# Side-chain replacements in a minibinder against PncC

Target, nicotinamide-nucleotide amidohydrolase PncC from Planctomycetia (possibly a single domain): MTTTSASDLKQAALLLAEQLAGSRTQLVLAESCTAGLAAASLATVPGISSWLCGSAVVYQEATKSQWLEVSPEILNQFTAVSPQVAQQMAVGALRNTRQADIAGSITGHLGPGAPPEQDGQVFIGFARRTNGDIEASTIGIRLRAKAREDRQVEAARELLGHILGHLKPHSR

Starting binder, 73 residues: MKKLRFKLIIIDKDGEKIILDQEIDGDHKQLYDAFLNDIKLYKATKVEIVPDPDQELSEEQKEAIKKLEELVK

Folding the sequences together gives this model.
């Protein structure tokens, strides 16, 4: 049985793009471990240019601070793979993207070489702007795949799926 | 292993509200440092820290929250 992870990512992108268009919602992304794969997947959908603002690929800690204003102190204390950093990435992307209604962020350990208790750990941030106010939250996920490339695809799928979940009142 | 959830509610310098729904895994020092960082980053003029219901906070955690809310006038 061949993996369906790439097919699952494409389906997540199609579903999210449909929801963004249907609700006229503009999305900005902040990507670390997925390295632009989430945005690239969305970009395959015709008509997405009205709804995908862009993606900040903030792969290094310094870039997270420089582009998205993630606190250097929080990076030192909680590391780049933490709910605190994922939250600041999402809020930073949203605050720096005037037209965006929502932001999604992801940071994680794709491995190999992470401490065993953190191997495959990912944090996803979500932020929404309503009448100038911002609400943000985070979740942590342990990726099920083992190979680095499969984990990257899974992480991108999980990011898009999590964003979609915030846009719908019920899972679907 | 004790994960606590809070809403950190900030009013920034422009009067805009930022509501951060956060899970904190750690002791009162980690809680204090994480929230203080957000307070400074967003230049808070008002702060409220609301624990999710039915959570048991240590006295040190309660004190840390009180100190944080008192820092912002």
């Amino acid at each position: 049985m061949t993996t369906t992870s790439a097919s699952d990512l494409k389906q997540a992108a199609l579903l999210l793009a449909e929801q963004l268009a249907g609700s006229r919602t503009q999305l900005v992304l902040a990507e670390s471990c997925t390295a632009g794969l989430a945005a690239a997947s969305l970009a395959t959908v015709p008509g997405i240019s009205s709804w995908l603002c862009g993606s900040a690929v903030v792969y290094q800690e310094a870039t997270k601070s420089q582009w998205l204003e993630v606190s250097p102190e929080i990076l030192n204390q909680f590391t780049a793979v933490s709910p605190q950093v994922a939250q600041q990435m999402a809020v930073g992307a949203l605050r720096n993207t005037r037209q965006a209604d929502i932001a999604g962020s992801i940071t994680g350990h794709l491995g190999p070489g992470a401490p065993p208790e953190q191997d495959g750990q990912v944090f996803i941030g979500f932020a929404r702007r309503t009448n100038g106010d911002i609400e943000a939250s985070t979740i942590g996920i342990r990726l099920r795949a083992k190979a680095r490339e499969d984990r990257q695809v899974e992480a991108a799928r999980e990011l898009l799926g999590h964003i979609l979940g915030h846009l719908k009142p019920h899972s679907r | 292993m004790k994960k606590l959830r809070f809403k950190l509610i900030i009013i920034d310098k422009d009067g805009e509200k930022i509501i951060l729904d956060q899970e904190i895994d750690g002791d009162h020092k980690q809680l204090y440092d994480a929230f203080l960082n957000d307070i400074k980053l967003y230049k808070a003029t008002k702060v409220e820290i609301v624990p999710d219901p039915d959570q048991e906070l240590s006295e040190e955690q309660k004190e840390a929250i009180k100190k944080l809310e008192e820092l912002v006038k």

The binder's second strand paired with the target's edge strand through backbone hydrogen bonds to I134 and A136. Its first helix lay against a helical surface that included target I74, F78, Q87, Q88, V91 and R95. All structures and binding outcomes here were computed, and none was measured.

Each variant was compared with the working design, the best sequence up to that point. Replacements always refer to the binder.

## D14->K + L41->K

With D14->K + L41->K, predicted binding declined. Loop position 14 had no steady contact in either form. In the helix, K41 kept leucine's packing on target Q88 and added a hydrogen bond to the target E69 backbone. Elsewhere, contacts shifted both ways, with binder A34 leaving target F78 and binder N37 exchanging target S71 for Q77. The working design was unchanged.

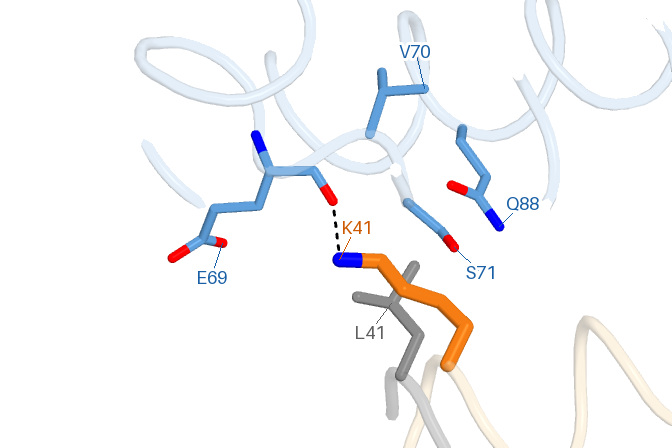
L41->K near target E69, S71 and Q88, with the old side chain in gray, the new one in orange and target residues in blue. In every panel, a dashed line is a polar contact in that particular model; only those that persist from model to model count as bonds in the text.

## L20->Y + N37->R

Variant L20->Y + N37->R was predicted to lower affinity greatly, and it gave no reliable bound structure. Strand residue L20 had packed on target Q87, while helix residue N37 had hydrogen-bonded to target S71 and Q88 and packed on I74. Either larger side chain may have crowded the interface. The pair was discarded.

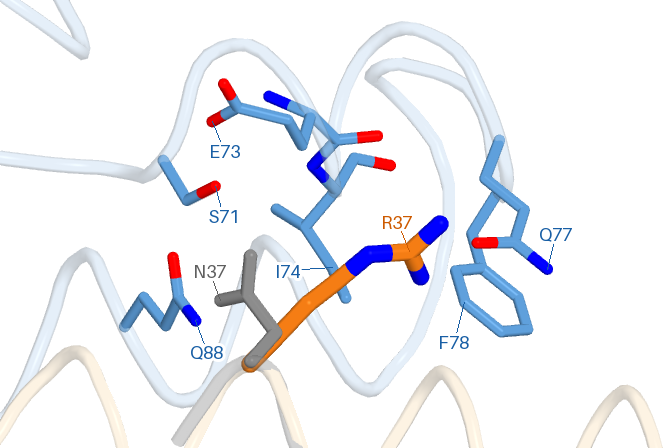
N37->R overlaid on the earlier design's pose, near target S71, I74 and Q88.

## R5->E + I19->K

Put simply, R5->E + I19->K made the modelled binder stick less tightly, and it was not kept. Position 5, in the first strand, lost a marginal contact with target T138. K19 preserved the strand pairing and added a salt bridge to target E135. Lysine favors strands less than β-branched isoleucine does, which may have outweighed an exposed charge pair.

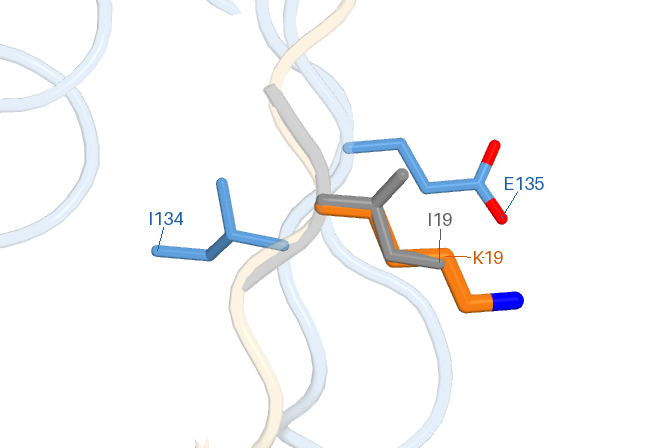
I19->K beside target I134 and E135.

## L20->Y + Y42->S

L20->Y + Y42->S probably gave a much worse binder, as the prediction found no dependable pose. Serine was too small to reproduce the packing of helix residue Y42 on target V91 and R95. Tyrosine at 20 had now appeared in two unplaceable variants, suggesting limited room near target Q87, although it was never tried alone. Neither replacement was retained.

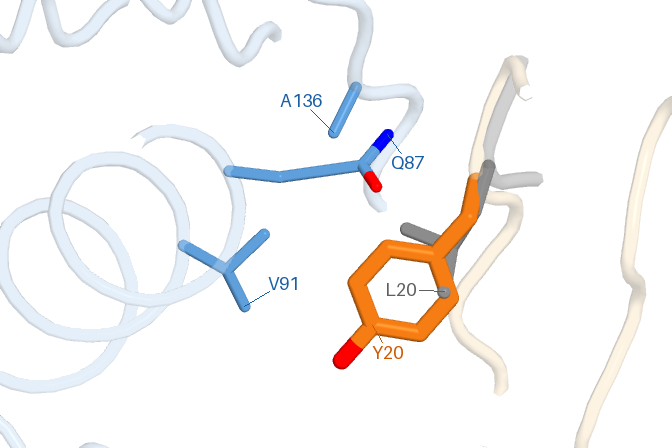
L20->Y near target Q87, V91 and A136.

## R5->L + I19->F

In this binder, R5->L + I19->F reduced predicted binding and was set aside. L5 made no steady contact. F19 kept the backbone bonds and extended its packing from target E135 to D133, but an aromatic ring probably gained little from these acidic neighbors. As with K19, binder D38 lost its hydrogen bond to target Q87, while the binder D21 backbone gained one.

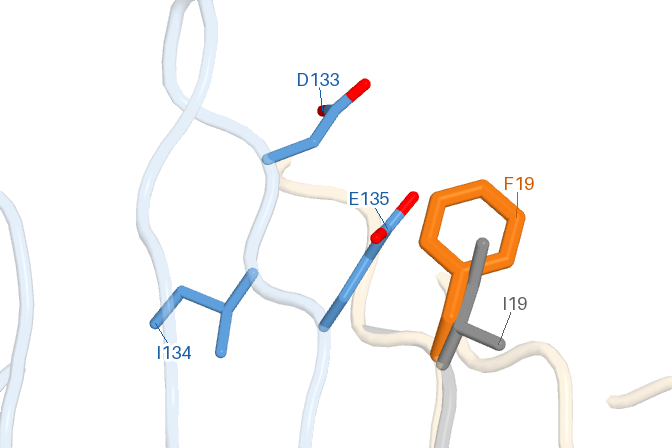
I19->F beside target D133, I134 and E135.

## L20->M + Q22->R

After L20->M + Q22->R, predicted binding fell sharply, and the binder could not be placed with confidence. Both original strand residues had packed on target Q87, and Q22 had also hydrogen-bonded to it. Two long, flexible side chains may have fitted poorly around that glutamine. The working design stood.

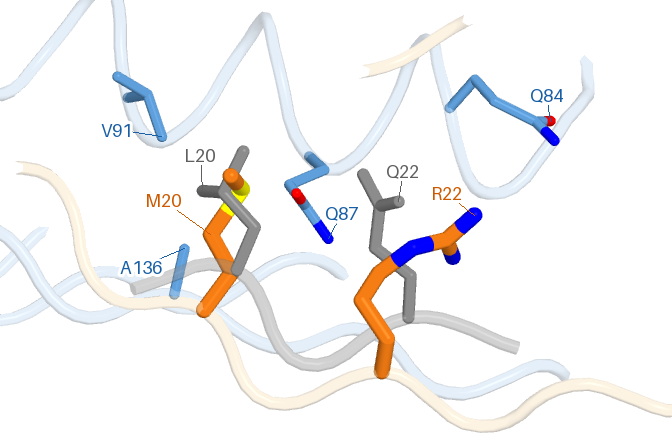
L20->M + Q22->R near target Q84, Q87 and V91.

## K17->N + N37->D

Variant K17->N + N37->D was classed as affinity-lowering in the prediction and was dropped. In the strand, N17 added a hydrogen bond to target D133. D37 retained asparagine's contacts but brought a negative charge close to target E73, a plausible source of repulsion. The salt bridge from binder D12 to target R95 also disappeared, as did the packing of binder I18 on target I134.

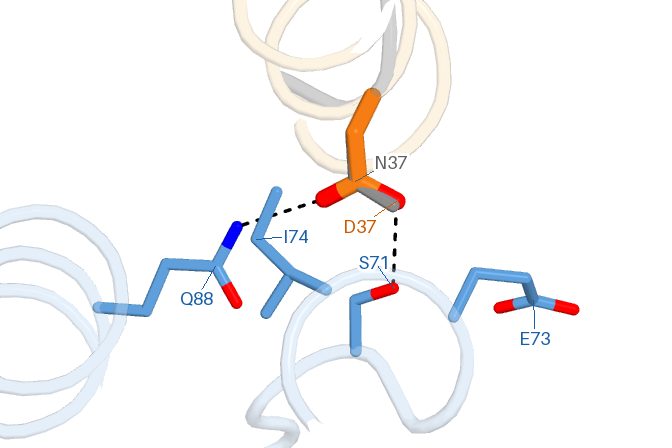
N37->D among target S71, E73, I74 and Q88.

## K17->A + L20->M

K17->A + L20->M left the binder with a weaker predicted hold and was not adopted. A17 kept the backbone bonds to target D133 and I134, and M20 still packed on target Q87. However, binder Q22 and D38 both lost their hydrogen bonds to Q87. Because M20 allowed a bound pose here, R22 became the likelier cause of the earlier loss of pose.

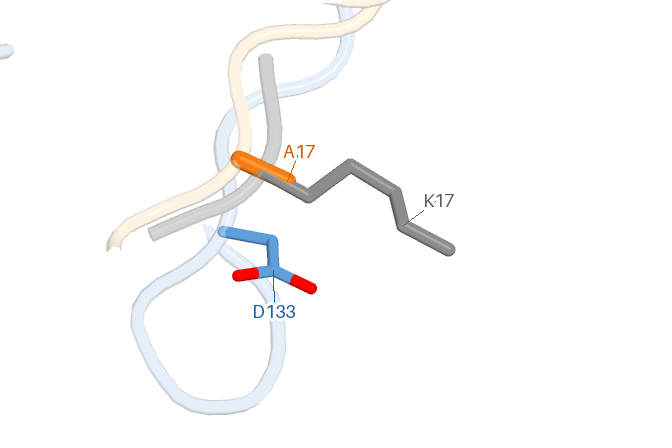
K17->A beside target D133.

## K17->R + I19->Y

K17->R + I19->Y was computed to be a probably worse binder, so the starting sequence remained the working design. R17 reproduced lysine's contacts, and Y19, like F19, packed on target D133 as well as E135. Binder D38 again lost its bond to target Q87. The contacts did not clearly explain the decline, though all three substitutes for I19 lacked its β-branching.

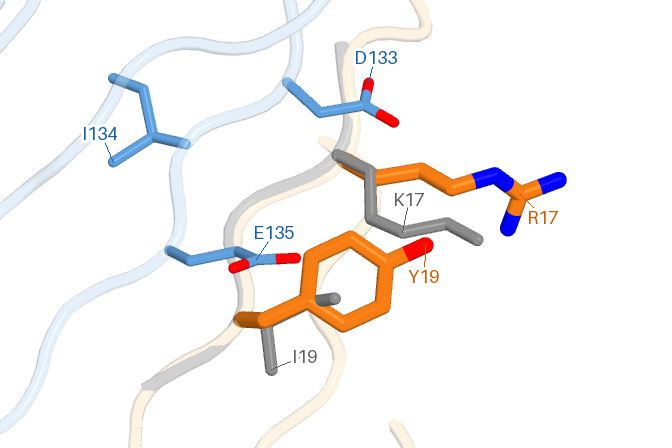
K17->R + I19->Y along target D133, I134 and E135.

## E16->S + D38->L

E16->S + D38->L greatly reduced predicted binding and was rejected. Strand position 16 only grazed target G132 and D133, before and after. Helix residue D38 had hydrogen-bonded to target Q87 and Q88, whereas L38 merely packed on Q88. Setting a nonpolar side chain against these amides was the likelier cost.

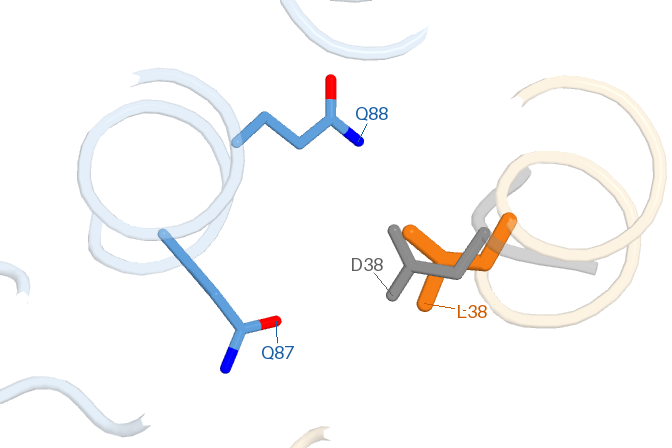
D38->L facing target Q87 and Q88.

## E16->Q + A34->V

With E16->Q + A34->V, predicted binding improved. Glutamate had scarcely reached the target, but neutral Q16 hydrogen-bonded to target R95 and the G132 backbone and packed on I134. In the helix, V34 kept alanine's contact with target F78 and also reached Q84, presumably filling spare room. Binder D38 lost its bond to target Q87 here too, so that loss alone was unlikely to explain earlier declines. This variant became the working design.

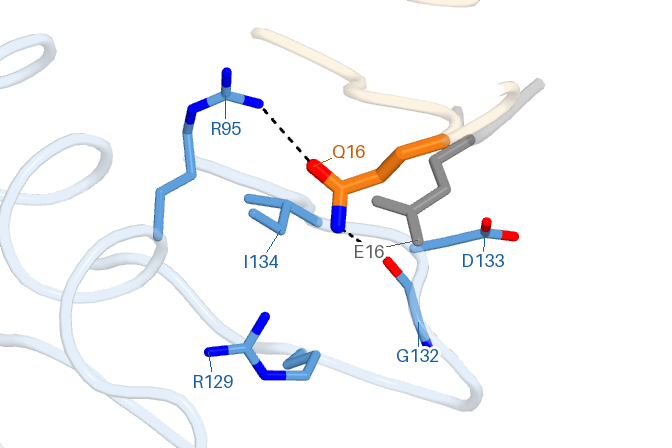
E16->Q near target R95, G132 and I134.

## Q16->F + Q22->V

Variant Q16->F + Q22->V was predicted to roughly preserve affinity, and the working design stayed in place. F16 gave up glutamine's hydrogen bonds and packed only on target G132. V22 lost the hydrogen bond to target Q87 and made only faint contact with it. Neither glutamine's bonds therefore appeared essential, although opposing effects could have cancelled.

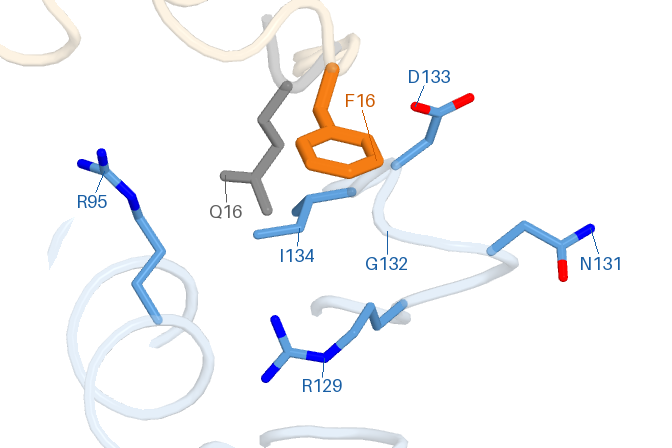
Q16->F near target R95, G132 and I134.

## Q16->E + Y42->W

Q16->E + Y42->W made the binder stick less tightly in the model and was not carried forward. Restored E16 lost the hydrogen bonds and only brushed target R95 and G132. W42 packed on target V91 and R95, as tyrosine had. Since F16 had been tolerated, a negative charge near target D133 may have mattered more than the missing bonds, but tryptophan's bulk could also have contributed.

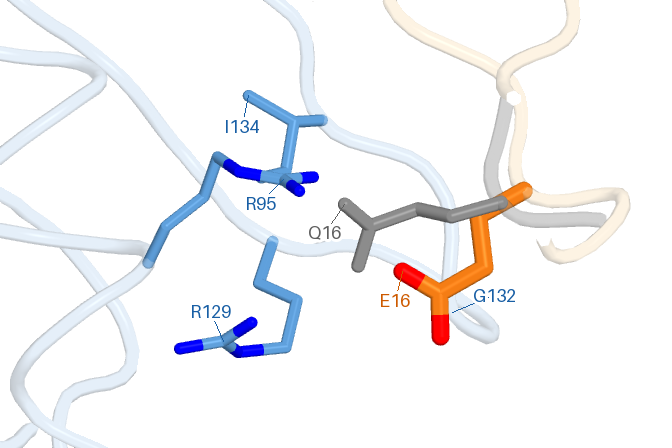
Q16->E near target R95, G132 and I134.

## D21->S + Q30->I

D21->S + Q30->I probably made a better binder, according to the prediction, and it became the working design. In the helix, Q30 had by then retained little contact with target F78, whereas I30 packed on it, a natural nonpolar match for the ring. In the strand, S21 kept the pairing with target A136 and the packing on S137, but lost a backbone bond to Q87. The two contributions were not separated.

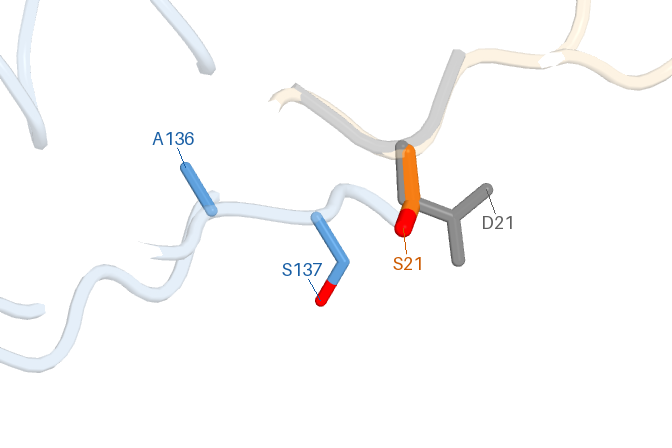
D21->S beside target A136 and S137.

## D38->M + L41->N

D38->M + L41->N strongly reduced predicted binding and was discarded. M38 lost the hydrogen bond to target Q88 and hardly met either Q87 or Q88. N41 exchanged packing on Q88 for a hydrogen bond to the target E69 backbone. Binder K17 and D33 also lost bonds to target D133 and Q77, respectively. Together with the L38 result, this suggested that Q88 needed a polar partner at 38.

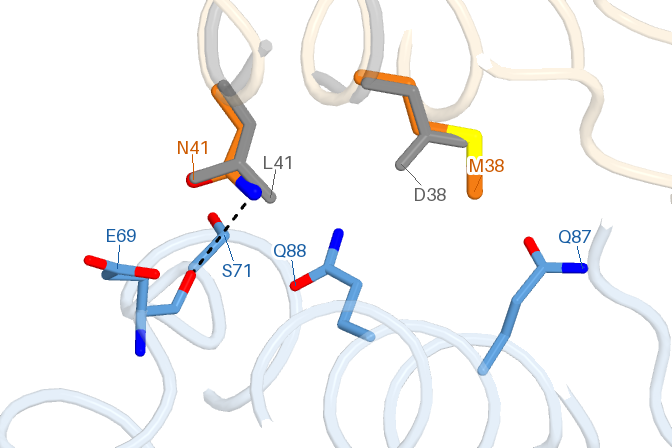
D38->M + L41->N near target E69, Q87 and Q88.

## The resulting design

Best design overall: MKKLRFKLIIIDKDGQKIILSQEIDGDHKILYDVFLNDIKLYKATKVEIVPDPDQELSEEQKEAIKKLEELVK

It carried E16->Q + D21->S + Q30->I + A34->V and was predicted to bind better than the start, with a confidently modelled interface. Q16 was not among its steady contacts, leaving that residue's role uncertain.

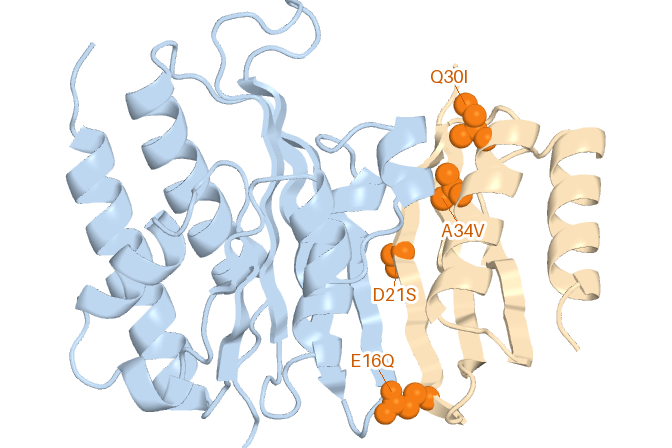
The final complex, with the target in pale blue, the binder in pale orange and side chains that differ from the start as orange spheres.

## What the predictions favored

The interface rested on backbone pairing of binder positions 17, 19 and 21 with target I134 and A136, and on the adjacent helix. Because replacements came in pairs, individual preferences remained inferences. Along the strand, the predictions favored a neutral residue at 16, K17, β-branched I19 and leucine at 20 against target Q87, with serine accepted at 21.

On the helix, they favored branched nonpolar side chains at 30 and 34 against target F78, neutral N37 bonding to target S71 and Q88, and D38 bonding to Q88. L41 on target Q88 and Y42 on target V91 and R95 completed the packing.

The predictions argued against tyrosine at 20, arginine at 22, either charge at 37, nonpolar residues at 38, and serine or tryptophan at 42. They also disfavored replacing I19 or L41 for an extra salt bridge or hydrogen bond, since such gains accompanied weaker predicted binding each time.